The target, a pentraxin family member from the coral Pocillopora: MPFQLFLLGYLLVFPAPRSIENYAMKYPAIPSDLSQLSLCFFVKVVTDQKLQSIFSYAKLDENDIYAESSPTETALGINDKHGSFNASVYDGAWHHLCFTWENTYGELRLYKNGQFEGQHMGFEVGYTVRSGGHLVLGQDQDTVGGGFELENTLNSQLAEVNMWDRVLSEKEIAAQYTNCRIPSGSVVTWSEFKTLTHGSVIVKH

The starting antibody Fv: VH: EVQLQQSGPELVKPGASVKISCKASGYDFTYYNINWVKQSHGKNLEWIGLIDPTFGTTRYNQKFKGKATLTVDKSSRTAYMELLSLTSEDSAVYYCARRWHHFRYLDVWGAGTTVTVSS VL: DIQMTQTTSSLSASLGDRVTISCRASQDINDRLHWYQQKPDGTVNLLIFYANDLESGVPSRFSGSGSGTDYSLTISNLEQEDIATYFCQQRRNGIFTFGGGTKLEIK

Structure prediction before any mutation:
């Protein structure tokens, strides 16, 4: 992964020790209901071999969307259903992750560093993600807009969290990994989080 | 094989305390929290609380605050529940059960521990 | 807290019968309804999660249905091993609540 990907932007550092006070939050988030999405970000797991709770979104319930990694898997959850992939980001390097999902055939895909890692079919067919919820980086939500628990936090570096209301093509995803500039998300835009941090989260340029 | 092995039956006097155990095997103990459930009169199930073995954090049903204390020994993969100031109303079967952090259900249960408080 | 009600506390049926057990929540739980089987020896097993998803290894004669506040567990072609007490359960805001149970007997 080229180091220059971050020369023109910022990253967030979620430092040790882990804390329920360390997060970035946007409310209301996601401007319209979603039948498709693409969620992409760069992550560097720095020190521990524990669960990394990267992204959570809650509107009707606490687990409308979540993204997380453990030493053995990387996963996207939608509507309380867990879609796991046998992909690890626990080697101390920056990794690019993109999830895509659509509700017609329920196709959920993961791309790591621009390359296809796998898919699930029939994942949450017919489900619609409701707009206007609470979006949190660095915490899982056990209640809508809160319920943070220390075991479901982030101790990593995070950059370029963006979401689109469509399934990005493989070509678009690969280009994000190789370019110095990442397209802004259509429904979640990385630039917004710079001023939405809490606790000891560090904005680093 | 995933198992939760609970300690044997307890016969105790009113006013005493009891500590029962739940030993996990066959899975990574740190990926699941341990929940405790009381079954009264062979029927009613009540959630007591949970403990996360990674950080030792607990959450209690308000009804059981002051009655139950949850602890964990990560090295022996064992969760404990201590019941304080026992009365006849504490006579029940007590289950431990595991929950992965996103599940809204308990996927594996222990066999239960019968606590009998006799006056 | 959300109350879970199983109005039928016990139920008798014959081998091969189709049996339906009901559960009602005091408010909408958005299909987050789970079913457990407690055998006579006290052993508890998860059967169904999220209203209609079968746990791995559960026989296909078990099925779940319902939405909102009203849910059902159905056992088709009842077998002797299905003698048990069946509990429904929900969890919201970190709080678990259970139905009172329905004891199934073979006549």
């Amino acid at each position: 992964m080229p180091f220059q990907l971050f020369l023109l932007g910022y990253l967030l550092v979620f430092p040790a020790p882990r804390s329920i006070e360390n997060y970035a939050m946007k409310y209301p988030a996601i401007p319209s209901d979603l039948s498709q999405l693409s969620l992409c970000f760069f992550v560097k797991v720095v020190t521990d071999q524990k669960l990394q709770s990267i992204f959570s979104y809650a509107k009707l319930d606490e687990n409308d969307i979540y993204a997380e990694s453990s030493p053995t898997e990387t996963a996207l959850g939608i509507n309380d259903k867990h879609g796991s992939f046998n992909a690890s980001v626990y080697d101390g390097a920056w990794h690019h992750l993109c999830f895509t999902w659509e509700n017609t055939y329920g196709e959920l895909r993961l791309y790591k560093n621009g390359q296809f890692e796998g898919q699930h079919m029939g994942f949450e067919v017919g489900y619609t993600v409701r707009s206007g919820g609470h979006l949190v980086l660095g915490q899982d939500q056990d209640t809508v807009g809160g319920g943070f628990e220390l075991e479901n936090t982030l101790n990593s570096q995070l950059a370029e969290v963006n979401m689109w209301d469509r399934v990005l093509s493989e070509k678009e995803i690969a280009a994000q990994y190789t370019n110095c500039r990442i397209p802004s998300g259509s429904v979640v835009t990385w630039s917004e989080f710079k001023t939405l941090t809490h606790g000891s989260v560090i904005v680093k340029h | 094989e995933v198992q939760l092995q609970q300690s044997g039956p307890e016969l105790v006097k009113p006013g005493a305390s009891v500590k029962i155990s739940c030993k996990a095997s066959g899975y990574d103990f740190t990926y699941y929290n341990i929940n405790w459930v009381k079954q009264s009169h062979g029927k009613n199930l009540e959630w007591i609380g949970l403990i996360d073995p990674t950080f030792g954090t607990t959450r209690y049903n308000q009804k059981f605050k002051g009655k139950a204390t949850l602890t964990v020994d990560k090295s022996s993969r064992t969760a404990y529940m201590e019941l304080l100031s026992l009365t006849s109303e504490d006579s029940a079967v007590y289950y431990c059960a595991r929950r992965w952090h996103h599940f809204r259900y308990l996927d594996v249960w222990g066999a239960g521990t019968t606590v009998t408080v006799s006056s | 807290d959300i109350q879970m009600t199983q109005t039928t506390s016990s139920l008798s049926a014959s081998l091969g019968d189709r049996v339906t057990i009901s559960c009602r929540a005091s408010q909408d739980i958005n299909d987050r309804l789970h079913w457990y089987q407690q055998k006579p020896d006290g052993t508890v097993n998860l059967l169904i999660f999220y209203a209609n998803d079968l746990e791995s290894g559960v026989p296909s004669r078990f099925s779940g249905s319902g939405s909102g506040t009203d849910y059902s567990l159905t056992i088709s072609n009842l077998e002797q091993e299905d003698i048990a007490t069946y509990f429904c359960q929900q969890r919201r805001n970190g709080i678990f609540t259970f139905g009172g149970g329905t004891k199934l007997e073979i006549k």

Binder residues carry HC or LC for the heavy or light chain, unlabelled residues belong to the target, and numbering is sequential along each chain. All structures and changes in binding were predicted by computation, and none was checked by measurement.

The site combined strand residues, including Y66, E68 and H82, with loops bearing D61, E62, D80, D140, D142, E149 and E151. The second HC binding loop lay against K50, L150 and E151, the third reached across the strands, and the LC met D61, D80, K81 and D142. Each trial made one or more swaps in the template, meaning the best design so far.

Trial 1 made HC T57→S, removing a methyl group from a residue that hydrogen-bonded to E151. The variant showed improved predicted binding and became the template. The serine only grazed L150 and E151, so the contacts did not explain the gain.

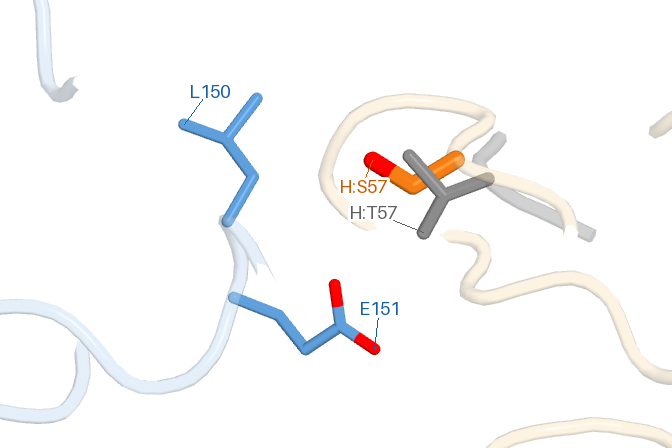
HC T57→S beside target L150 and E151, with the old side chain gray, the new one orange and target residues blue. These views use one predicted model apiece and draw its polar contacts as dashes; the text goes by what most predictions agree on, which may be fewer bonds.

Trial 2 paired HC Y31→A with HC H102→I. The tyrosine had brushed P71, while the histidine lay against Y66 and hydrogen-bonded to E68. In our computational screen, the pair was predicted to weaken binding, and it was dropped. Alanine made no lasting contact, and isoleucine rested on Y66 and D140 without the E68 bond. A nonpolar group may have suited these acidic neighbours poorly, though neither swap was tested alone.

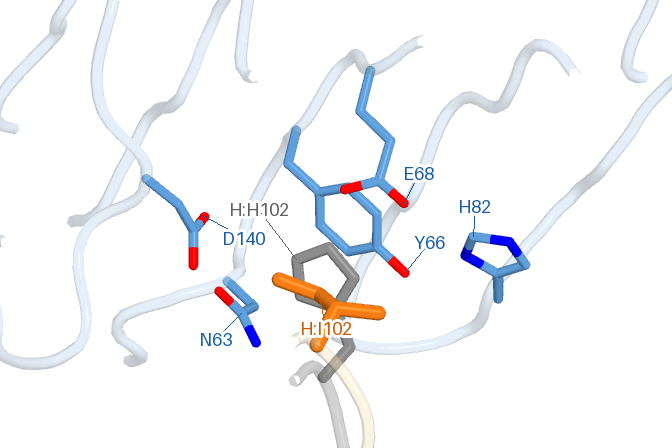
HC H102→I among target Y66, E68 and D140.

Trial 3 tried HC H102→Y alone, again replacing the histidine that met Y66 and E68. The predicted outcome for target engagement was a large loss, and the template stood. The variant could not be placed reliably on the target, so crowding by the larger ring was only a possible explanation.

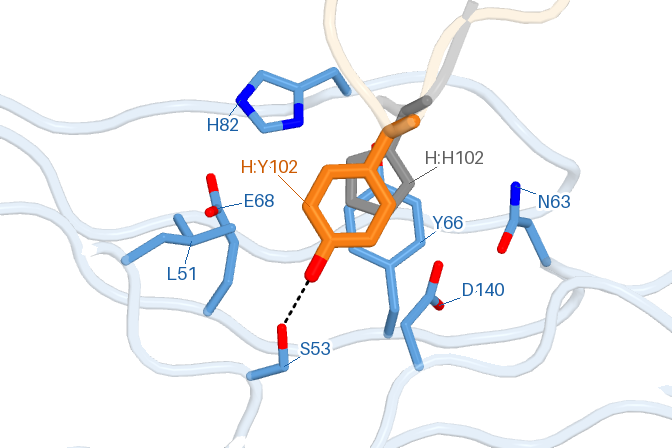
HC H102→Y among target Y66, E68 and H82.

Trial 4 combined HC R99→Q, HC W100→Y and LC Y50→R. The old residues had, respectively, grazed E149, leaned on H82, and rested against D80 and K81. Modelled binding after these swaps deteriorated sharply, and none was kept. Glutamine had no stable partner, tyrosine kept H82 and bonded to E68, and arginine reached the N79 backbone and formed a salt bridge with E124. Elsewhere, LC R92 lost its bridge to D61. The new bonds apparently did not repay what was disturbed.

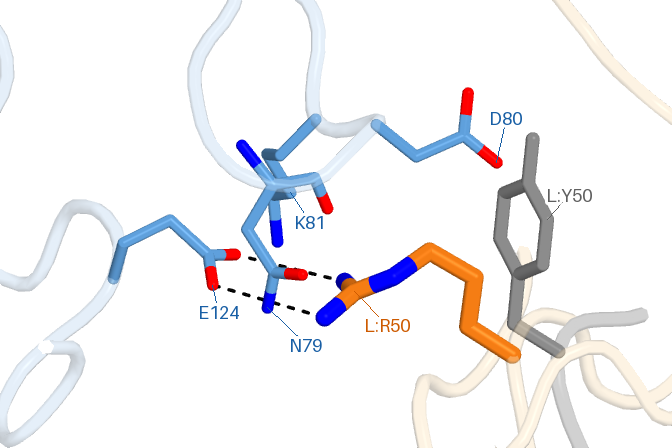
LC Y50→R near target N79, D80, K81 and E124.

Trial 5 made LC R91→S, replacing an arginine salt-bridged to D142. The variant showed greatly reduced predicted binding and was set aside. No dependable bound arrangement emerged, but a short, neutral serine presumably could not replace the charge pairing.

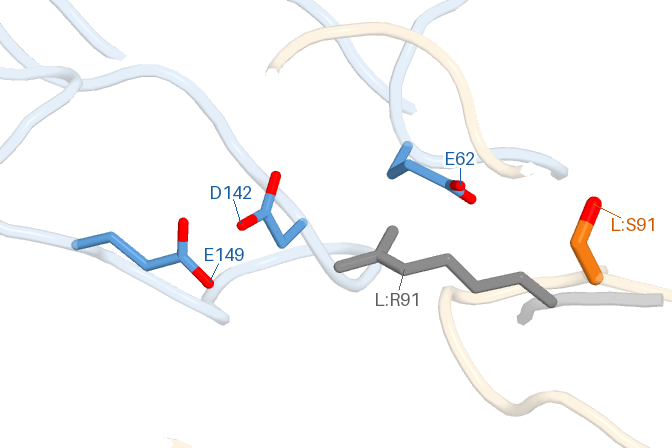
LC R91→S near target E62, D142 and E149.

Trial 6 put HC H102→T at the contact with Y66 and E68. The swap was predicted to weaken binding, so histidine stayed. Threonine hydrogen-bonded to Y66 and, through its backbone, to N63, while HC W100 took up a bond to E68. A small polar group seemed insufficient here.

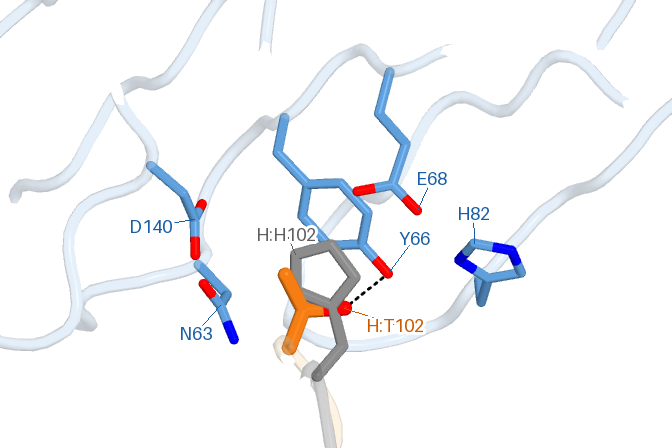
HC H102→T among target N63, Y66 and E68.

Trial 7 replaced the same histidine with a longer, flexible amide, HC H102→Q. The computed outcome for engagement was a loss, leaving the template unchanged. Glutamine preserved the Y66 and E68 contacts and added hydrogen bonds to N63 and D140. The contacts did not account for this result, a reminder that extra hydrogen bonds need not improve a design.

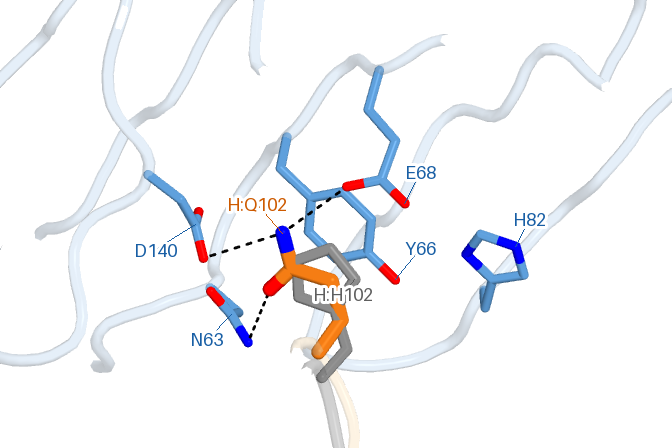
HC H102→Q among target N63, Y66, E68 and D140.

Trial 8 exchanged the arginine paired with D142 for an aromatic ring, LC R91→Y. Predicted binding deteriorated, and arginine was retained. Tyrosine merely skimmed E62, and LC N93 lost touch with T143. Together with the serine result, this suggested that the position needed positive charge, for which bulk was no substitute.

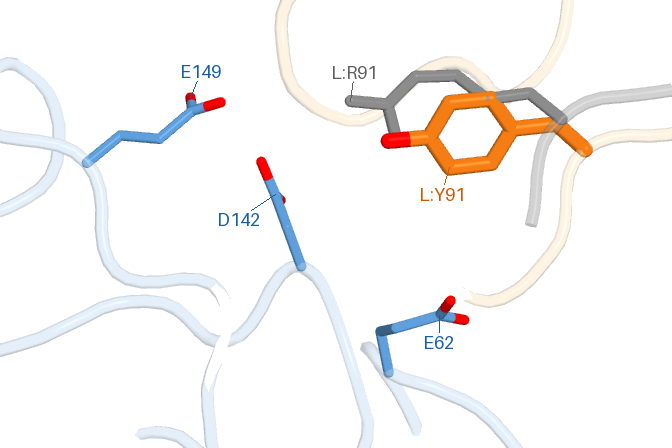
LC R91→Y near target E62 and D142.

Trial 9 combined HC W100→H, LC R32→Y and LC Y50→Q. The tryptophan had touched H82, the arginine had bridged D61 and D80 and bonded to N79, and the tyrosine had lain against D80 and K81. The variant showed much weaker computed binding and was discarded. Its placement was uncertain. Removing a positive charge beside the aspartates was a plausible cost, but could not be separated from the loss of aromatic packing.

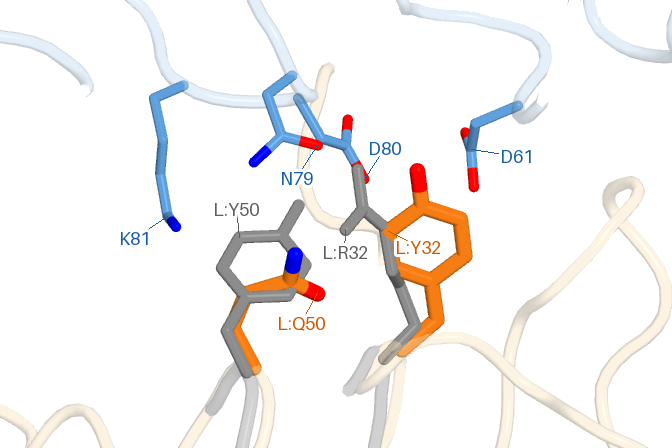
LC R32→Y and LC Y50→Q, laid onto the earlier design's pose, near target D61, N79, D80 and K81.

Trial 10 made HC R99→K, where arginine had only a glancing contact with E149. The screen predicted weaker binding, and the swap was not kept. Lysine held no steady contact with the target. Since charge was conserved, arginine's shape may have supported the loop, although the contacts gave little evidence.

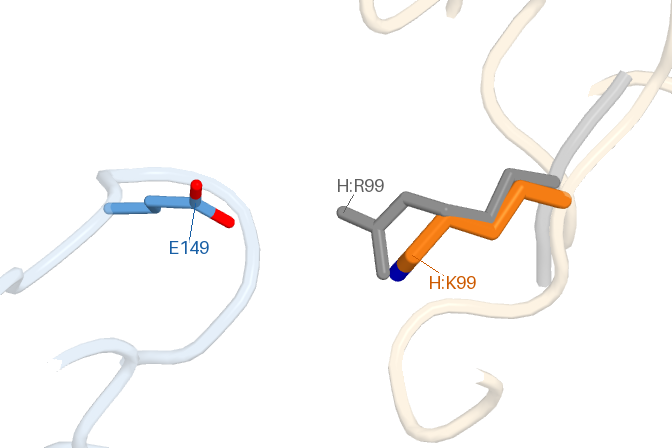
HC R99→K near target E149.

Trial 11 joined HC F55→W, LC Y50→D and LC D53→E. The phenylalanine had nestled against R18, L150 and E151, the tyrosine against D80 and K81, and the aspartate had brushed K81. The predicted outcome was a loss, and the template held. Tryptophan kept R18 and L150 but not E151, while glutamate still only brushed K81. The new LC D50 sat close to D80, so repulsion may have contributed.

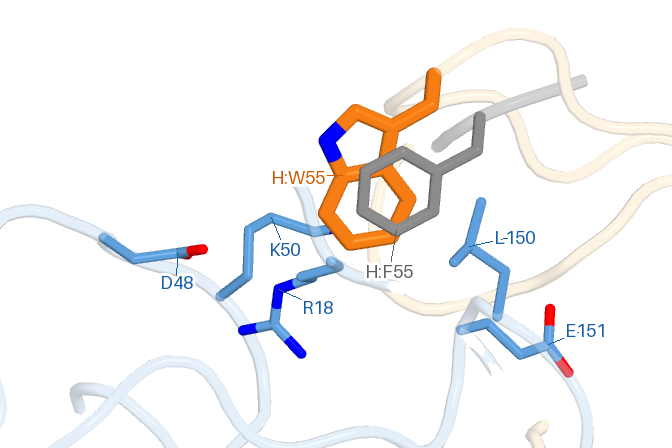
HC F55→W near target R18, L150 and E151.

Trial 12 made LC R32→K, at the arginine engaging D61, N79 and D80. Modelled binding improved, and this variant became the template. Lysine gave up the D61 bridge but kept N79 and D80, adding a bond to the N79 backbone. Farther away, the HC F55 backbone gained a bond to E151. The more compact charged tip perhaps fitted better beside N79 and D80.

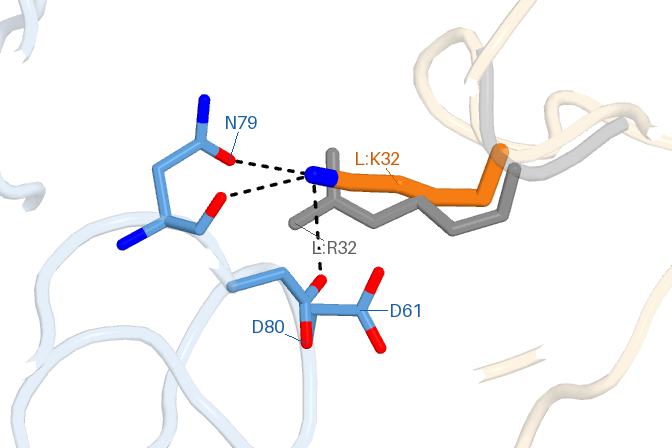
LC R32→K beside target D61, N79 and D80.

Trial 13 combined HC D52→R, HC R99→T and LC R91→E. The old residues had, respectively, sat against the like-charged E151, grazed E149 and bridged D142. The variant showed reduced predicted binding and was dropped. HC R52 formed bridges to D142 and E149 and bonded to N152, but threonine found no partner and LC E91 faced the negative E62. Any benefit from the new arginine was probably outweighed at the other positions, both already sensitive to single swaps.

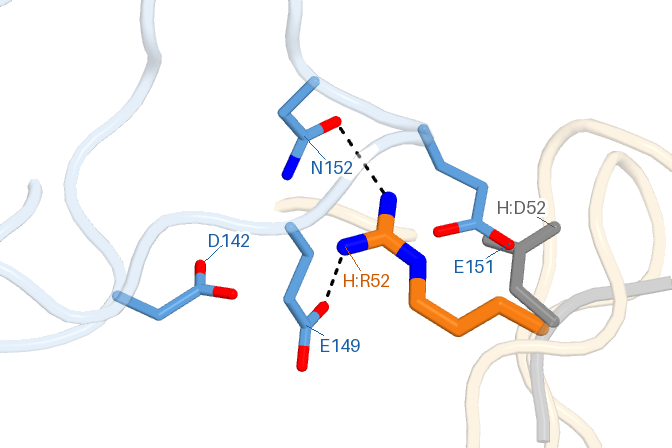
HC D52→R among target D142, E149, E151 and N152.

Trial 14 made HC G56→Y, HC S57→Y and HC W100→H. In this template, the glycine lightly touched E151, the serine hydrogen-bonded to it, and the tryptophan rested on H82. The set was predicted to weaken binding greatly and was not carried forward. No trustworthy complex resulted. The adjacent tyrosines may have crowded the E151 loop, though losing tryptophan could also have mattered.

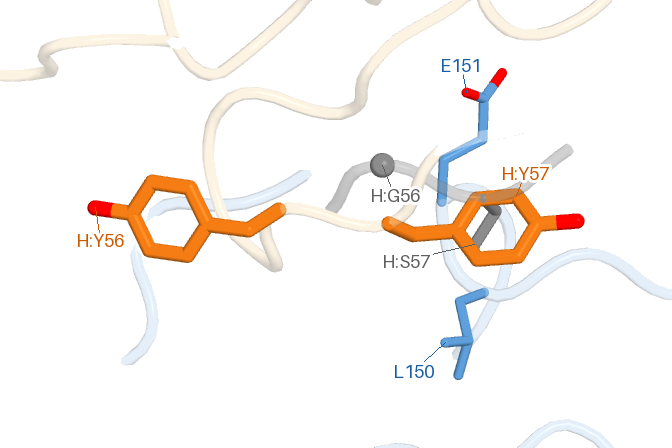
HC G56→Y and HC S57→Y beside target L150 and E151.

Trial 15 paired HC T30→D, at a position without a steady contact, with HC D52→H, at the aspartate against E151. The computed outcome for engagement was an improvement, and both entered the template. HC D30 formed a salt bridge with K50, while histidine kept contact with E151 without the like charge. Added attraction, relieved repulsion or both could have been responsible.

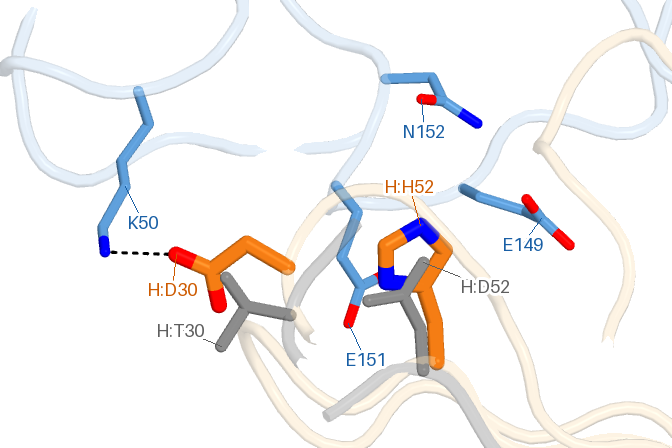
HC T30→D and HC D52→H near target K50 and E151.

Trial 16 combined HC F29→L, HC H102→K and LC N30→H. The phenylalanine had no regular target contact, the histidine met N63, Y66 and E68, and the asparagine bonded to D61. Predicted binding improved, and the template took all three. Leucine stayed out of contact. Lysine kept N63 and Y66 and traded the E68 bond for a bridge to D140. LC H30 retained the D61 bond and settled against L60, and LC K32 gained a bridge to D61. Lysine's charge may have supplied what the neutral replacements at HC 102 lacked, but its contribution was not isolated.

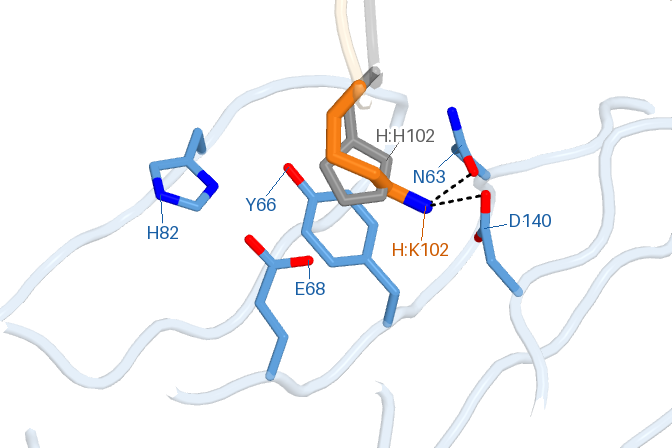
HC H102→K among target N63, Y66, E68 and D140.

Trial 17 made HC D30→S, HC S57→W and LC R91→Y, replacing partners of K50, E151 and D142, respectively. The variant showed far weaker predicted binding, and the template remained. Serine lost the K50 bridge, tryptophan leaned on L150 instead of bonding to E151, and tyrosine scarcely reached D142 and E149. LC H30 also lost its bond to D61. The tyrosine swap had been unfavourable alone and probably explained part of the decline.

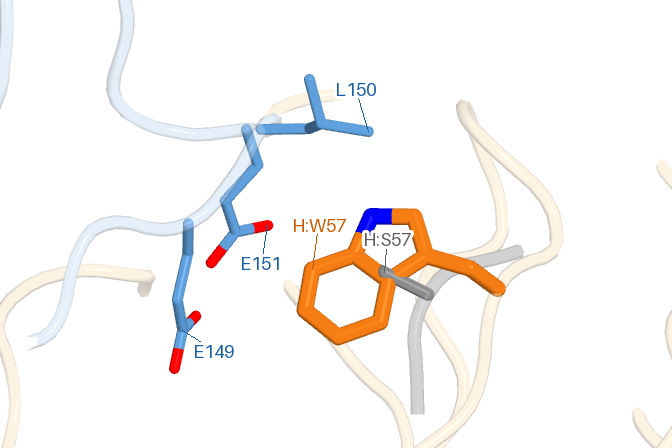
HC S57→W near target E149, L150 and E151.

The best design came from trial 16 and was predicted to bind far better than the start. It carried HC F29→L, HC T30→D, HC D52→H, HC T57→S, HC H102→K, LC N30→H and LC R32→K.

Its sequence: VH: EVQLQQSGPELVKPGASVKISCKASGYDLDYYNINWVKQSHGKNLEWIGLIHPTFGSTRYNQKFKGKATLTVDKSSRTAYMELLSLTSEDSAVYYCARRWHKFRYLDVWGAGTTVTVSS VL: DIQMTQTTSSLSASLGDRVTISCRASQDIHDKLHWYQQKPDGTVNLLIFYANDLESGVPSRFSGSGSGTDYSLTISNLEQEDIATYFCQQRRNGIFTFGGGTKLEIK

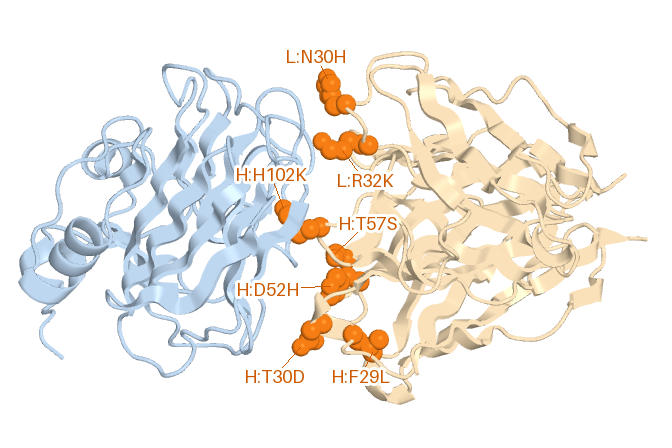
The whole final complex, with the target pale blue, the binder pale orange and side chains that differ from the start as orange spheres.

The predictions favored positive side chains placed against this target's acidic loops. The clearest evidence was for LC R91 at D142 and LC K32 at N79 and D80, while HC R59 and HC R104 supplied further bridges that were never varied. Single swaps also favored serine over threonine at HC 57 and arginine over lysine at HC 99. Grouped swaps supported HC K102 at D140, an acidic HC D30 opposite K50, a nonacidic HC H52 beside E151, and LC H30 against L60 and D61. Aromatic packing came from HC F55, HC W100 and LC Y50, which were replaced only in unfavourable combinations. The predictions argued against neutral replacements at LC 91 or HC 102 and, less directly, against bulky rings at HC 56 and HC 57 or acidic side chains facing E62, D80 or E151.